Side-chain choices for a nanobody against Protein hir1

This site on Protein hir1, from Mirini, mixes two kinds of chemistry. Its helices expose aliphatic and aromatic groups among lysines and arginines, while an adjoining loop is polar and acidic. A binder has to cover the nonpolar surface without leaving charges or hydrogen-bonding groups buried and unpaired.

Target sequence: MKALTVLLCLAGAVATVNTSSLSSVMASPTESEDPELTEQWSQHKDAIMLRLEENDADLKRQYQEQLEKVKSSSGIEKESAQKKADALKLEIQKSELVISRLKNV

Starting nanobody (VHH): QVQLVESGGGMVQPGGSLRLSCAASGFTSSDYDMSWVRRAPGKGPEWVSYIFPEGDFTLYADSVKGRFTISRDNAKNTLYLQMNSLKPEDTALYYCARMKLTSPGAFYWGQGTQVTVSS

Co-folded model of the target and the binder:
């Protein structure tokens, strides 16, 4: 559920995000040009991005760990490690799409 | 007029729990990302948690992961933070923040609600 929804949001948001990020001076009834709020936004966006990159690196570490178990195991344990590796690969793809959306803006 | 009003703060002993609420008005909540930010005594703002407009993706600062849960009810234009296993270092003024990661002008935060964790 969350993986599919995130992918759908990224696809829609990628189109919207790329257009919206070029309009940083656009005046909107509910949006502001206050420089102090802009600075807070930037600091919080940076913190969010750092945490996303840390999570992505952790997923990749877990993935490599499972790949090593696949190589060193047999039978049911090998199959279990392979299934975990496959699931982690999908989570990494999701994580990379979220990160890519934010870096392109 | 954009407003974010936080509530649910208070005094609690270490190990206790609190649930913060943030009532949003003046905009459509489901169009925006939301975050919790806190300011401890003598420190600058610290990002705590983040949630997608749909509520289906959440992210936490390492210092609160596993203890805090962010959620939202878009039908009520309300954001929540469930805080469990509270520690003295969680003592801070907690702000609800509206944002879009693509638009600096979307960022607003409220006046905050005080959380104090002490025996």
């Amino acid at each position: 559920m969350k993986a599919l929804t995130v992918l759908l949001c990224l696809a829609g948001a990628v189109a919207t995000v790329n257009t919206s990020s070029l309009s940083s001076v656009m005046a909107s009834p509910t949006e502001s040009e206050d420089p102090e709020l802009t600075e807070q936004w930037s600091q919080h966006k940076d913190a969010i991005m750092l945490r996303l990159e840390e999570n992505d690196a952790d997923l990749k570490r877990q993935y490599q760990e499972q790949l090593e178990k696949v190589k060193s195991s047999s039978g049911i344990e090998k199959e279990s490690a392979q299934k975990k590796a496959d699931a982690l690969k999908l989570e990494i793809q999701k994580s990379e799409l979220v990160i890519s959306r934010l870096k392109n803006v | 007029q954009v407003q974010l009003v936080e509530s649910g703060g208070g005094m609690v002993q270490p190990g206790g729990s609190l649930r913060l609420s943030c009532a949003a008005s003046g905009f459509t909540s489901s169009d925006y990302d939301m975050s919790w930010v806190r300011r401890a005594p003598g420190k600058g703002p610290e990002w705590v948690s983040y949630i997608f407009p749909e509520g289906d993706f959440t992210l936490y600062a390492d210092s609160v992961k596993g203890r805090f849960t962010i959620s939202r009810d878009n039908a009520k234009n309300t954001l929540y933070l469930q805080m469990n296993s509270l520690k003295p270092e969680d003592t801070a003024l907690y702000y609800c923040a509206r944002m879009k990661l693509t638009s600096p002008g979307a960022f607003y935060w409220g006046q905050g609600t005080q959380v104090t964790v002490s025996s």

Residues are numbered sequentially along each chain, without an antibody numbering scheme. All structures and changes in binding described here are computer predictions, and none comes from a laboratory measurement. Each step is compared with the reference, the best design up to that point.

1. F107H ranks worse than the starting design. In CDR3, F107 lies against target L37, Q40 and W41. The variant cannot be placed reliably, but a smaller, more polar ring is probably a poorer partner for leucine and tryptophan.

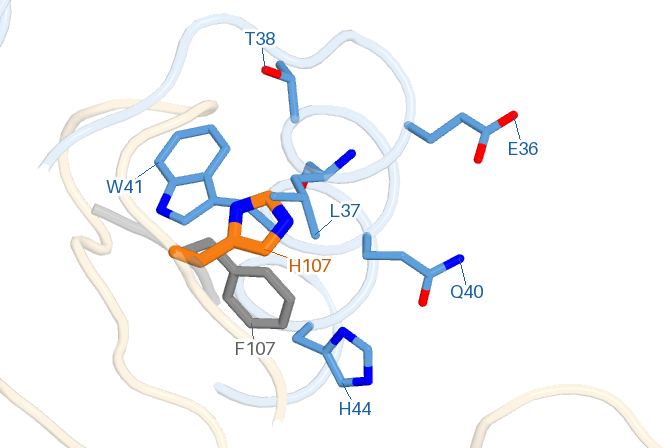
F107H is overlaid on the earlier pose, with the old side chain gray, the new one orange and target residues, including L37, Q40 and W41, blue. These views use one predicted model apiece and draw its polar contacts as dashes; the text follows the consensus of the predictions, so the two can differ.

2. S35Y+E54F underperforms badly in silico. CDR1 residue S35 just grazes target I48, and CDR2 residue E54 has no consistent partner. Tyrosine may be too bulky for the serine's space, although no dependable pose emerges and either mutation could be responsible.

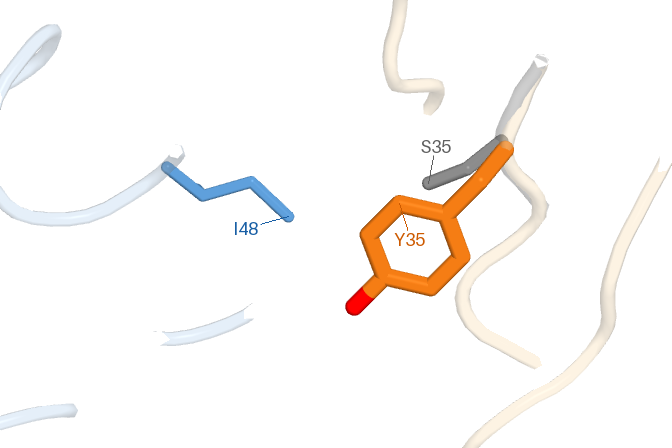
S35Y is superimposed on the earlier pose beside target I48.

3. With F52W+L59V, the design ranks worse. In CDR2, F52 brushes target R101, while L59 covers target I48, R51 and L52. Valine would have less reach and tryptophan would need more room, but the variant's placement is too uncertain to support either explanation.

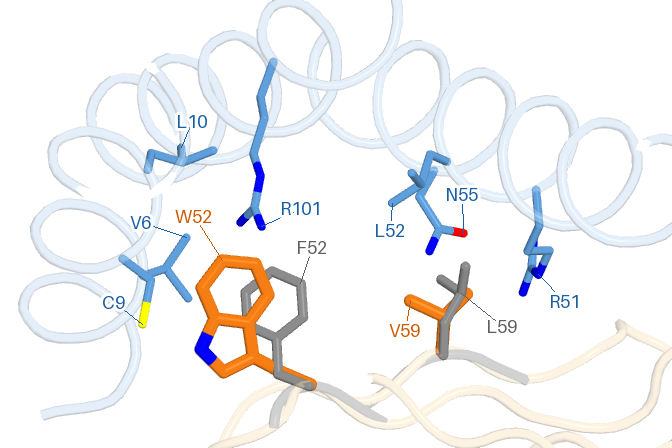
F52W+L59V is overlaid on the earlier pose, with target residues including R51, L52, N55 and R101.

4. P53S+T102S ranks better and becomes the reference. CDR2 position 53 has no lasting target contact in either form, and CDR3 position 102 rests on target V105 in both. Binder K65 gains a hydrogen bond to target N55, and binder M99 gains packing on target H44 and K45, while binder W47 leaves that histidine. Removing proline may relax CDR2, but this pair alone cannot assign the credit.

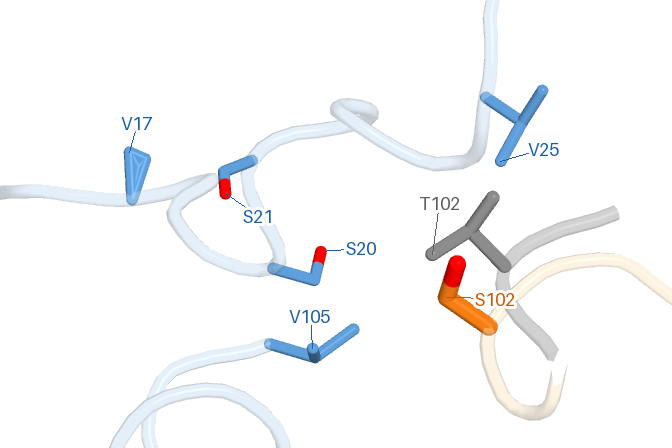
T102S is shown with target V17, S20, S21, V25 and V105.

5. S103E underperforms the reference in silico. The backbone of S103, in CDR3, hydrogen-bonds to target W41, whereas glutamate finds no stable contact. The binder shifts, losing contacts with target T30, N55 and K94. Repulsion from nearby target E31 is a plausible cause.

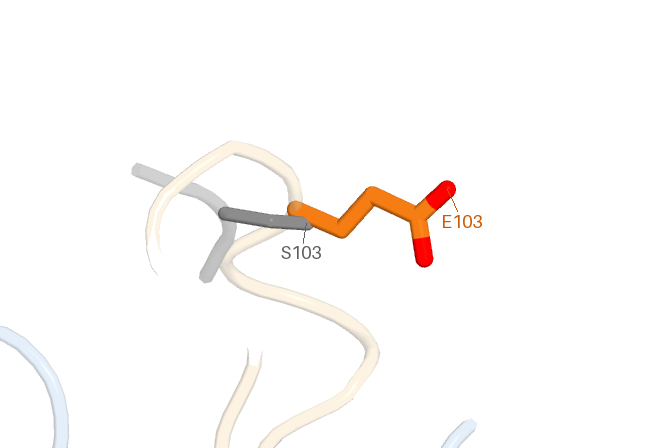
S103E is shown with the old binder laid onto the new pose and no target residue close enough to draw.

6. S103K+P104K ranks far worse. Both original CDR3 residues engage target W41, S103 through its backbone and P104 through packing. No trustworthy pose results. Losing proline's rigid, nonpolar ring could disturb this turn, as could adding neighboring positive charges.

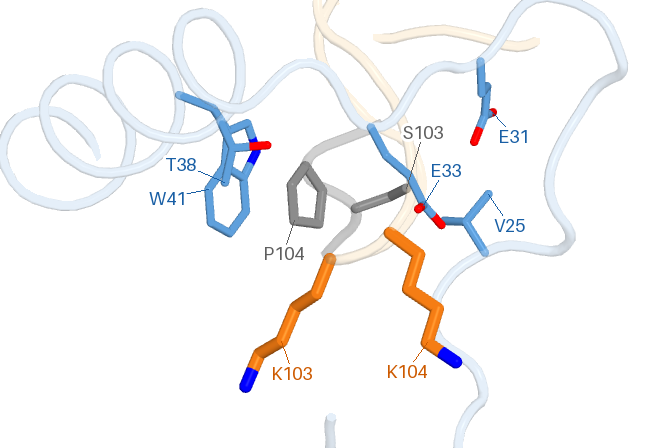
S103K+P104K is laid onto the earlier pose near target E31, E33, T38 and W41.

7. S102T outperforms the reference in silico and is carried forward. Serine packs against target V105, while the restored threonine lightly touches target W41, L102 and V105. Binder Y32 also gains a hydrogen bond to target T30. Threonine's methyl group may suit these nonpolar surroundings or steady CDR3. Only P53S now differs from the start, which points to it as the useful mutation in step 4.

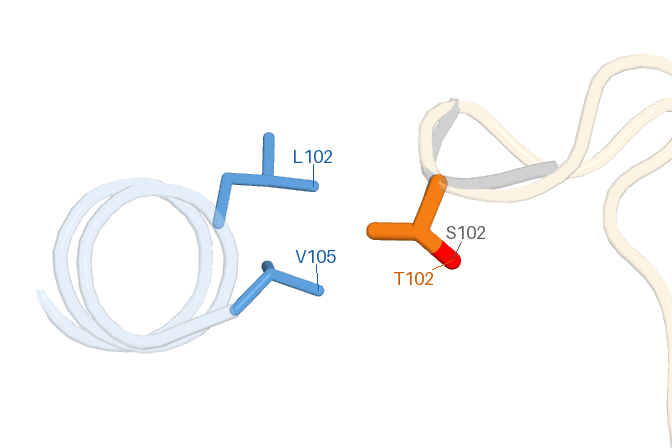
S102T appears beside target L102 and V105, with the old binder aligned to the new pose.

8. Y50D+G105D ranks about level with the reference and is not kept. CDR2 position 50 trades packing on target I48 for a hydrogen bond to target H44, and CDR3 position 105 loses its backbone hydrogen bond to target S32. In the shifted pose, binder D33 and R39 form salt bridges with target R101 and D34, respectively, while binder Y32 releases target T30 and E31. These gains and losses may cancel.

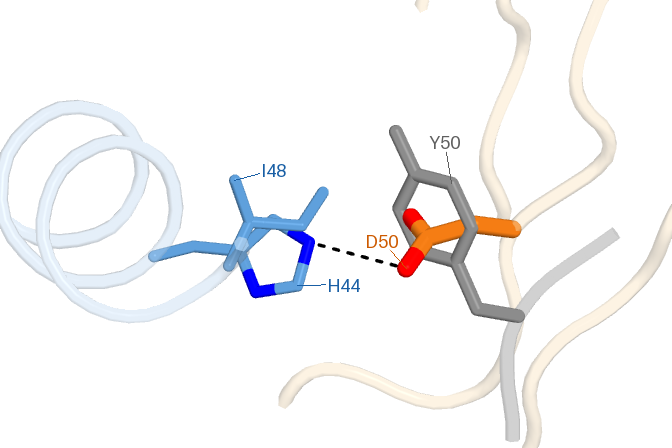
Y50D is shown with target H44 and I48.

9. F27L+Y50W ranks far below the reference. CDR1 position 27 loses its faint contact with target T30. At binder position 50, tryptophan keeps tyrosine's packing on target I48 and extends to target L52 and L102. However, the pose moves, and binder Y32 and R98 lose hydrogen bonds to the target loop around T30. The added packing apparently fails to compensate.

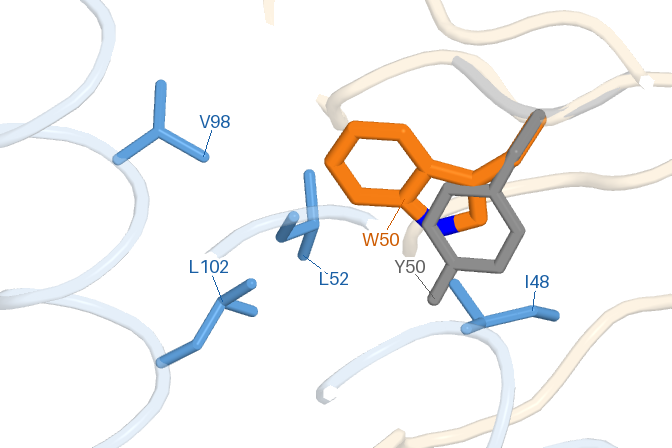
Y50W is shown among target I48, L52, V98 and L102, with the old binder laid onto the new pose.

10. Y32R+S103R underperforms by a wide margin in silico. In CDR1, Y32 hydrogen-bonds to target T30 and E31, and arginine holds neither. Binder position 103 exchanges hydrogen bonds with target E31 and W41 for a salt bridge to target E33, in a different pose. Complementary charge seems a poor substitute for the original bonding geometry.

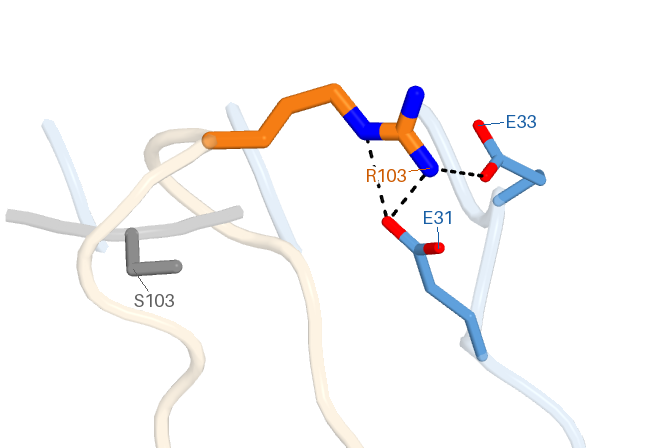
S103R appears with target E31 and E33, with the old binder aligned to the new pose.

11. On its own, F57N ranks far worse. This CDR2 phenylalanine spans target L52, K94, S95 and V98, linking two helical segments. Asparagine maintains none of those contacts, and binder Y32 also loses its bond to target T30. The patch appears to need a broad nonpolar side chain.

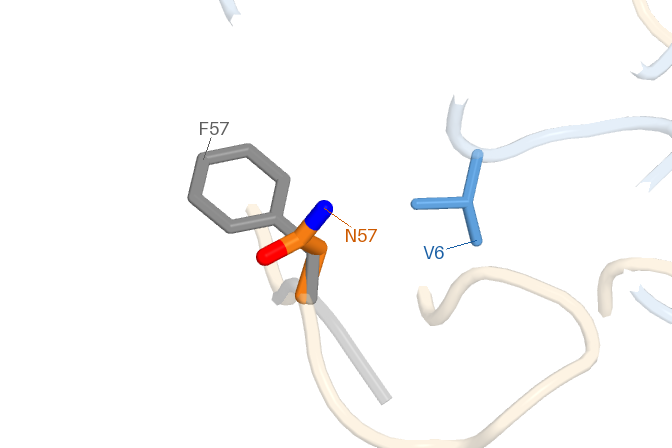
F57N is shown with target V6, with the old binder superimposed on the new pose.

12. L101Y+F107M strongly underperforms in silico. In CDR3, L101 sits against target K45, I48 and L102, and F107 against target L37, Q40, W41 and H44. Tyrosine may crowd the first patch, and methionine lacks a flat ring for the second. The variant has no reliable pose, and the two effects cannot be separated.

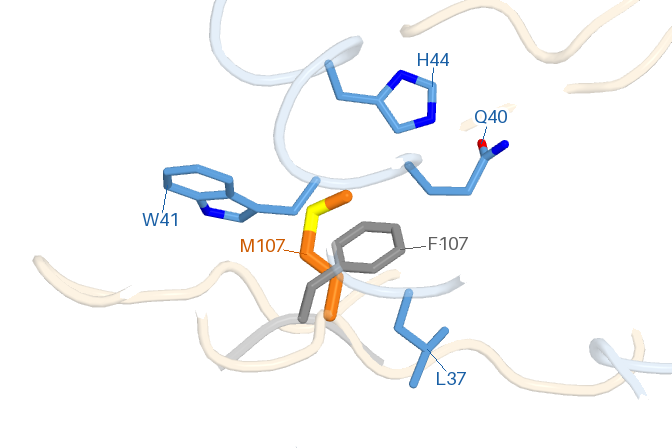
F107M is overlaid on the earlier pose against target L37, Q40, W41 and H44.

13. L59I+Y108N ranks much worse. Binder L59 contacts target R51, L52 and N55, while Y108 in CDR3 leans on target S32 and L37. Isoleucine branches closer to the backbone, and asparagine removes an aromatic surface. Either could spoil the packing, though the new contacts remain unresolved.

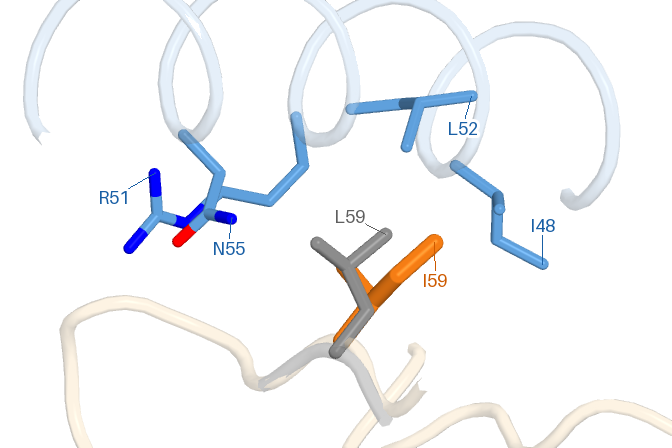
L59I is laid onto the earlier pose beside target I48, R51, L52 and N55.

14. G55I outperforms the reference in silico and replaces it. Glycine at this CDR2 position makes no persistent contact, whereas isoleucine reaches target K94, L97 and V98. Binder D56 gains a backbone hydrogen bond to target K94, although binder S103 loses its own to target W41. Covering more nonpolar helix surface probably explains the improvement.

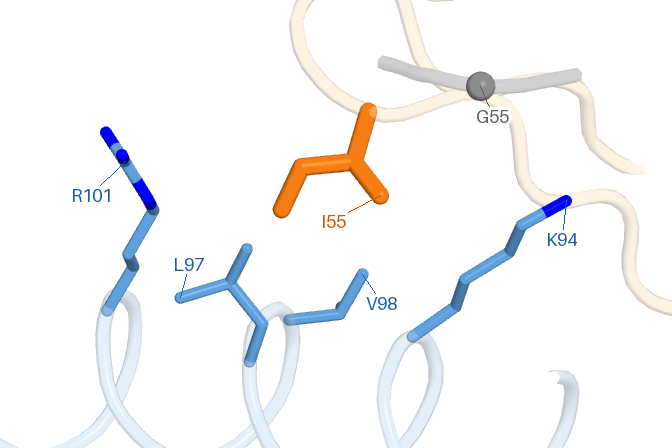
G55I is shown with target K94, L97, V98 and R101.

15. With T102S+Y108S, the design ranks worse. Binder T102 skims target W41 and L102, and serine keeps only the touch on that tryptophan. Binder position 108 has no regular partner in either this reference or the variant. The pose shifts and binder F57 gains packing on target L52, so the contacts offer little explanation.

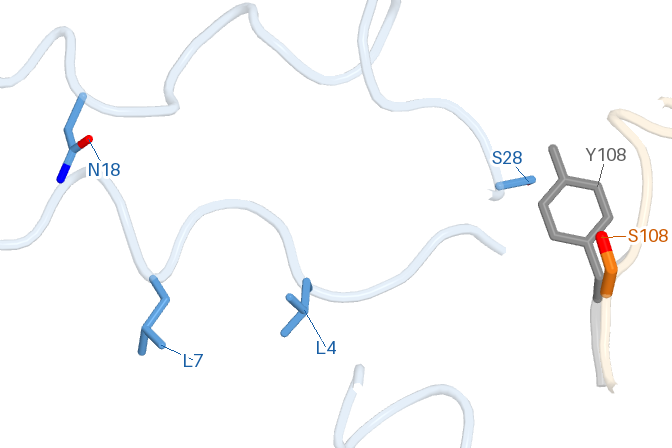
Y108S is shown with target L4, L7, N18 and S28.

16. L59A underperforms heavily in silico. Leucine reaches target R51, L52 and N55, but alanine retains only the arginine. The binder shifts and picks up packing elsewhere, yet its I55 leaves target L97 and its D56 loses both a hydrogen bond and a salt bridge to target K94. Leucine's reach probably helps hold CDR2 in position.

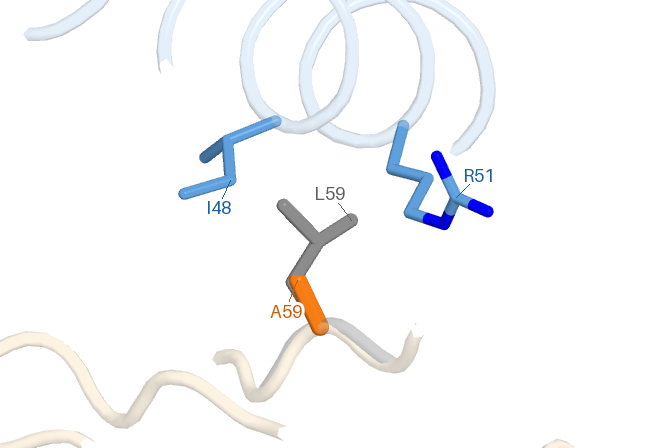
L59A appears near target I48 and R51, with the old binder laid onto the new pose.

17. S29F+E54D ranks better and is adopted as the reference. CDR1 position 29 has no sustained target contact before or after, and either acid at binder position 54 forms a salt bridge with target R101. Binder F27 gains packing on target T30, and binder S103 recovers its backbone bond to target W41. A subtle adjustment of the loops is possible, but neither mutation can be credited alone.

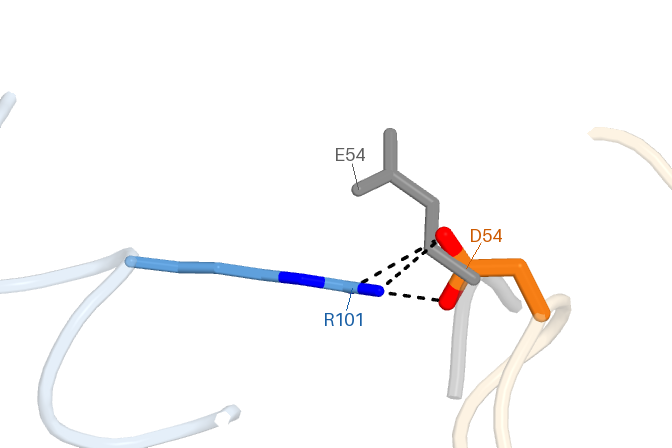
E54D is shown with target R101.

18. S103K leaves the ranking essentially unchanged, so the reference stays. Serine's hydrogen bonds to target E31 and W41 give way to a salt bridge with the same glutamate, apparently an even trade. This suggests that P104K drove the decline in step 6, although that reference was different.

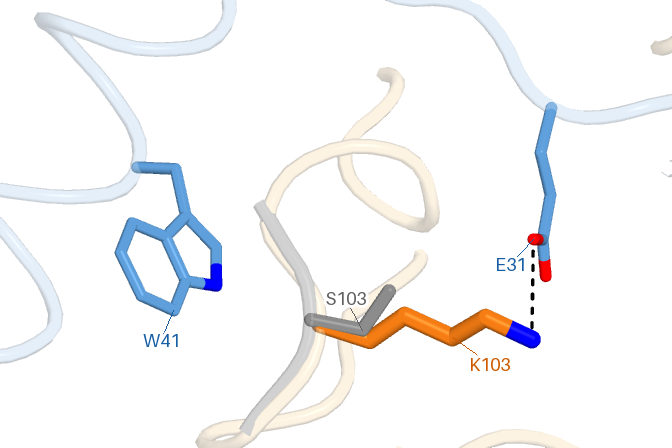
S103K is shown with target E31 and W41.

19. K100H+G105V underperforms in silico. CDR3 position 100 keeps its backbone hydrogen bond to target W41. Binder G105 pairs backbone to backbone with target S32, whereas valine instead rests on target T30. Binder V2 and F27 lose that threonine, and binder Y32 loses its bond to target E31. Crowding by valine is the likelier cause, though it is not tested alone.

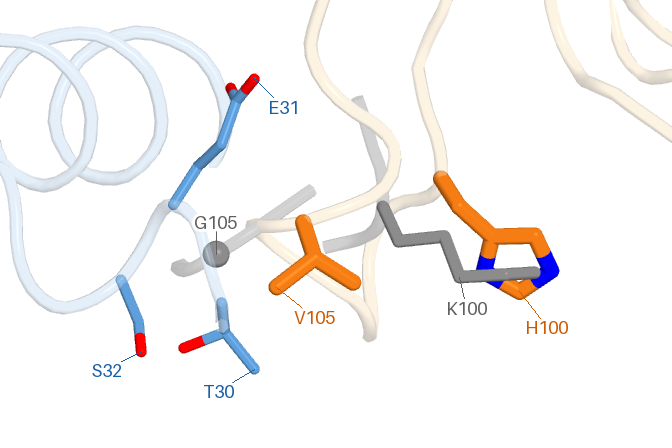
K100H+G105V is shown with target T30, E31 and S32.

The best design overall is the reference from step 17. It carries S29F+P53S+E54D+G55I, ranks far better than the start and has a confidently predicted interface.

Final sequence: QVQLVESGGGMVQPGGSLRLSCAASGFTFSDYDMSWVRRAPGKGPEWVSYIFSDIDFTLYADSVKGRFTISRDNAKNTLYLQMNSLKPEDTALYYCARMKLTSPGAFYWGQGTQVTVSS

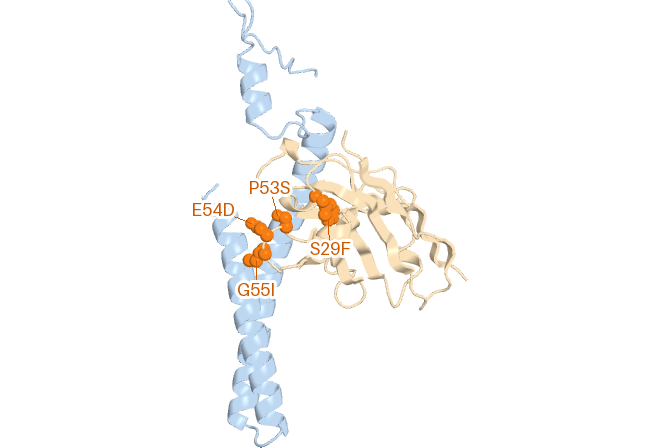
The whole final complex is shown with the target pale blue, the binder pale orange and the side chains that differ from the start as orange spheres.

The predictions favor a binder that covers the target helices with well-fitted nonpolar side chains. In CDR2, that means I55 against target K94, L97 and V98, an aromatic F57 between target L52 and K94, and L59 against target R51, L52 and N55, with serine preferred to proline at binder position 53. In CDR3, the favored design keeps M99 and L101 over target K45 and I48, T102 by target V105, and the rings of P104 and F107 against target W41.

Around this core, the models pair binder acids D54, D56 and D62 with target R101, K94 and R51, respectively. They also favor keeping the hydrogen bonds from binder Y32, R98, S103 and G105 to the target loop from T30 to S32, although lysine is tolerated at binder position 103. They disfavor an acid at that position, a shortened side chain at binder position 59, and smaller polar replacements for binder F57 or F107. Added bulk or charge also warrants caution when it pulls the binder off the target loop, since new contacts gained that way bring no improvement in predicted binding.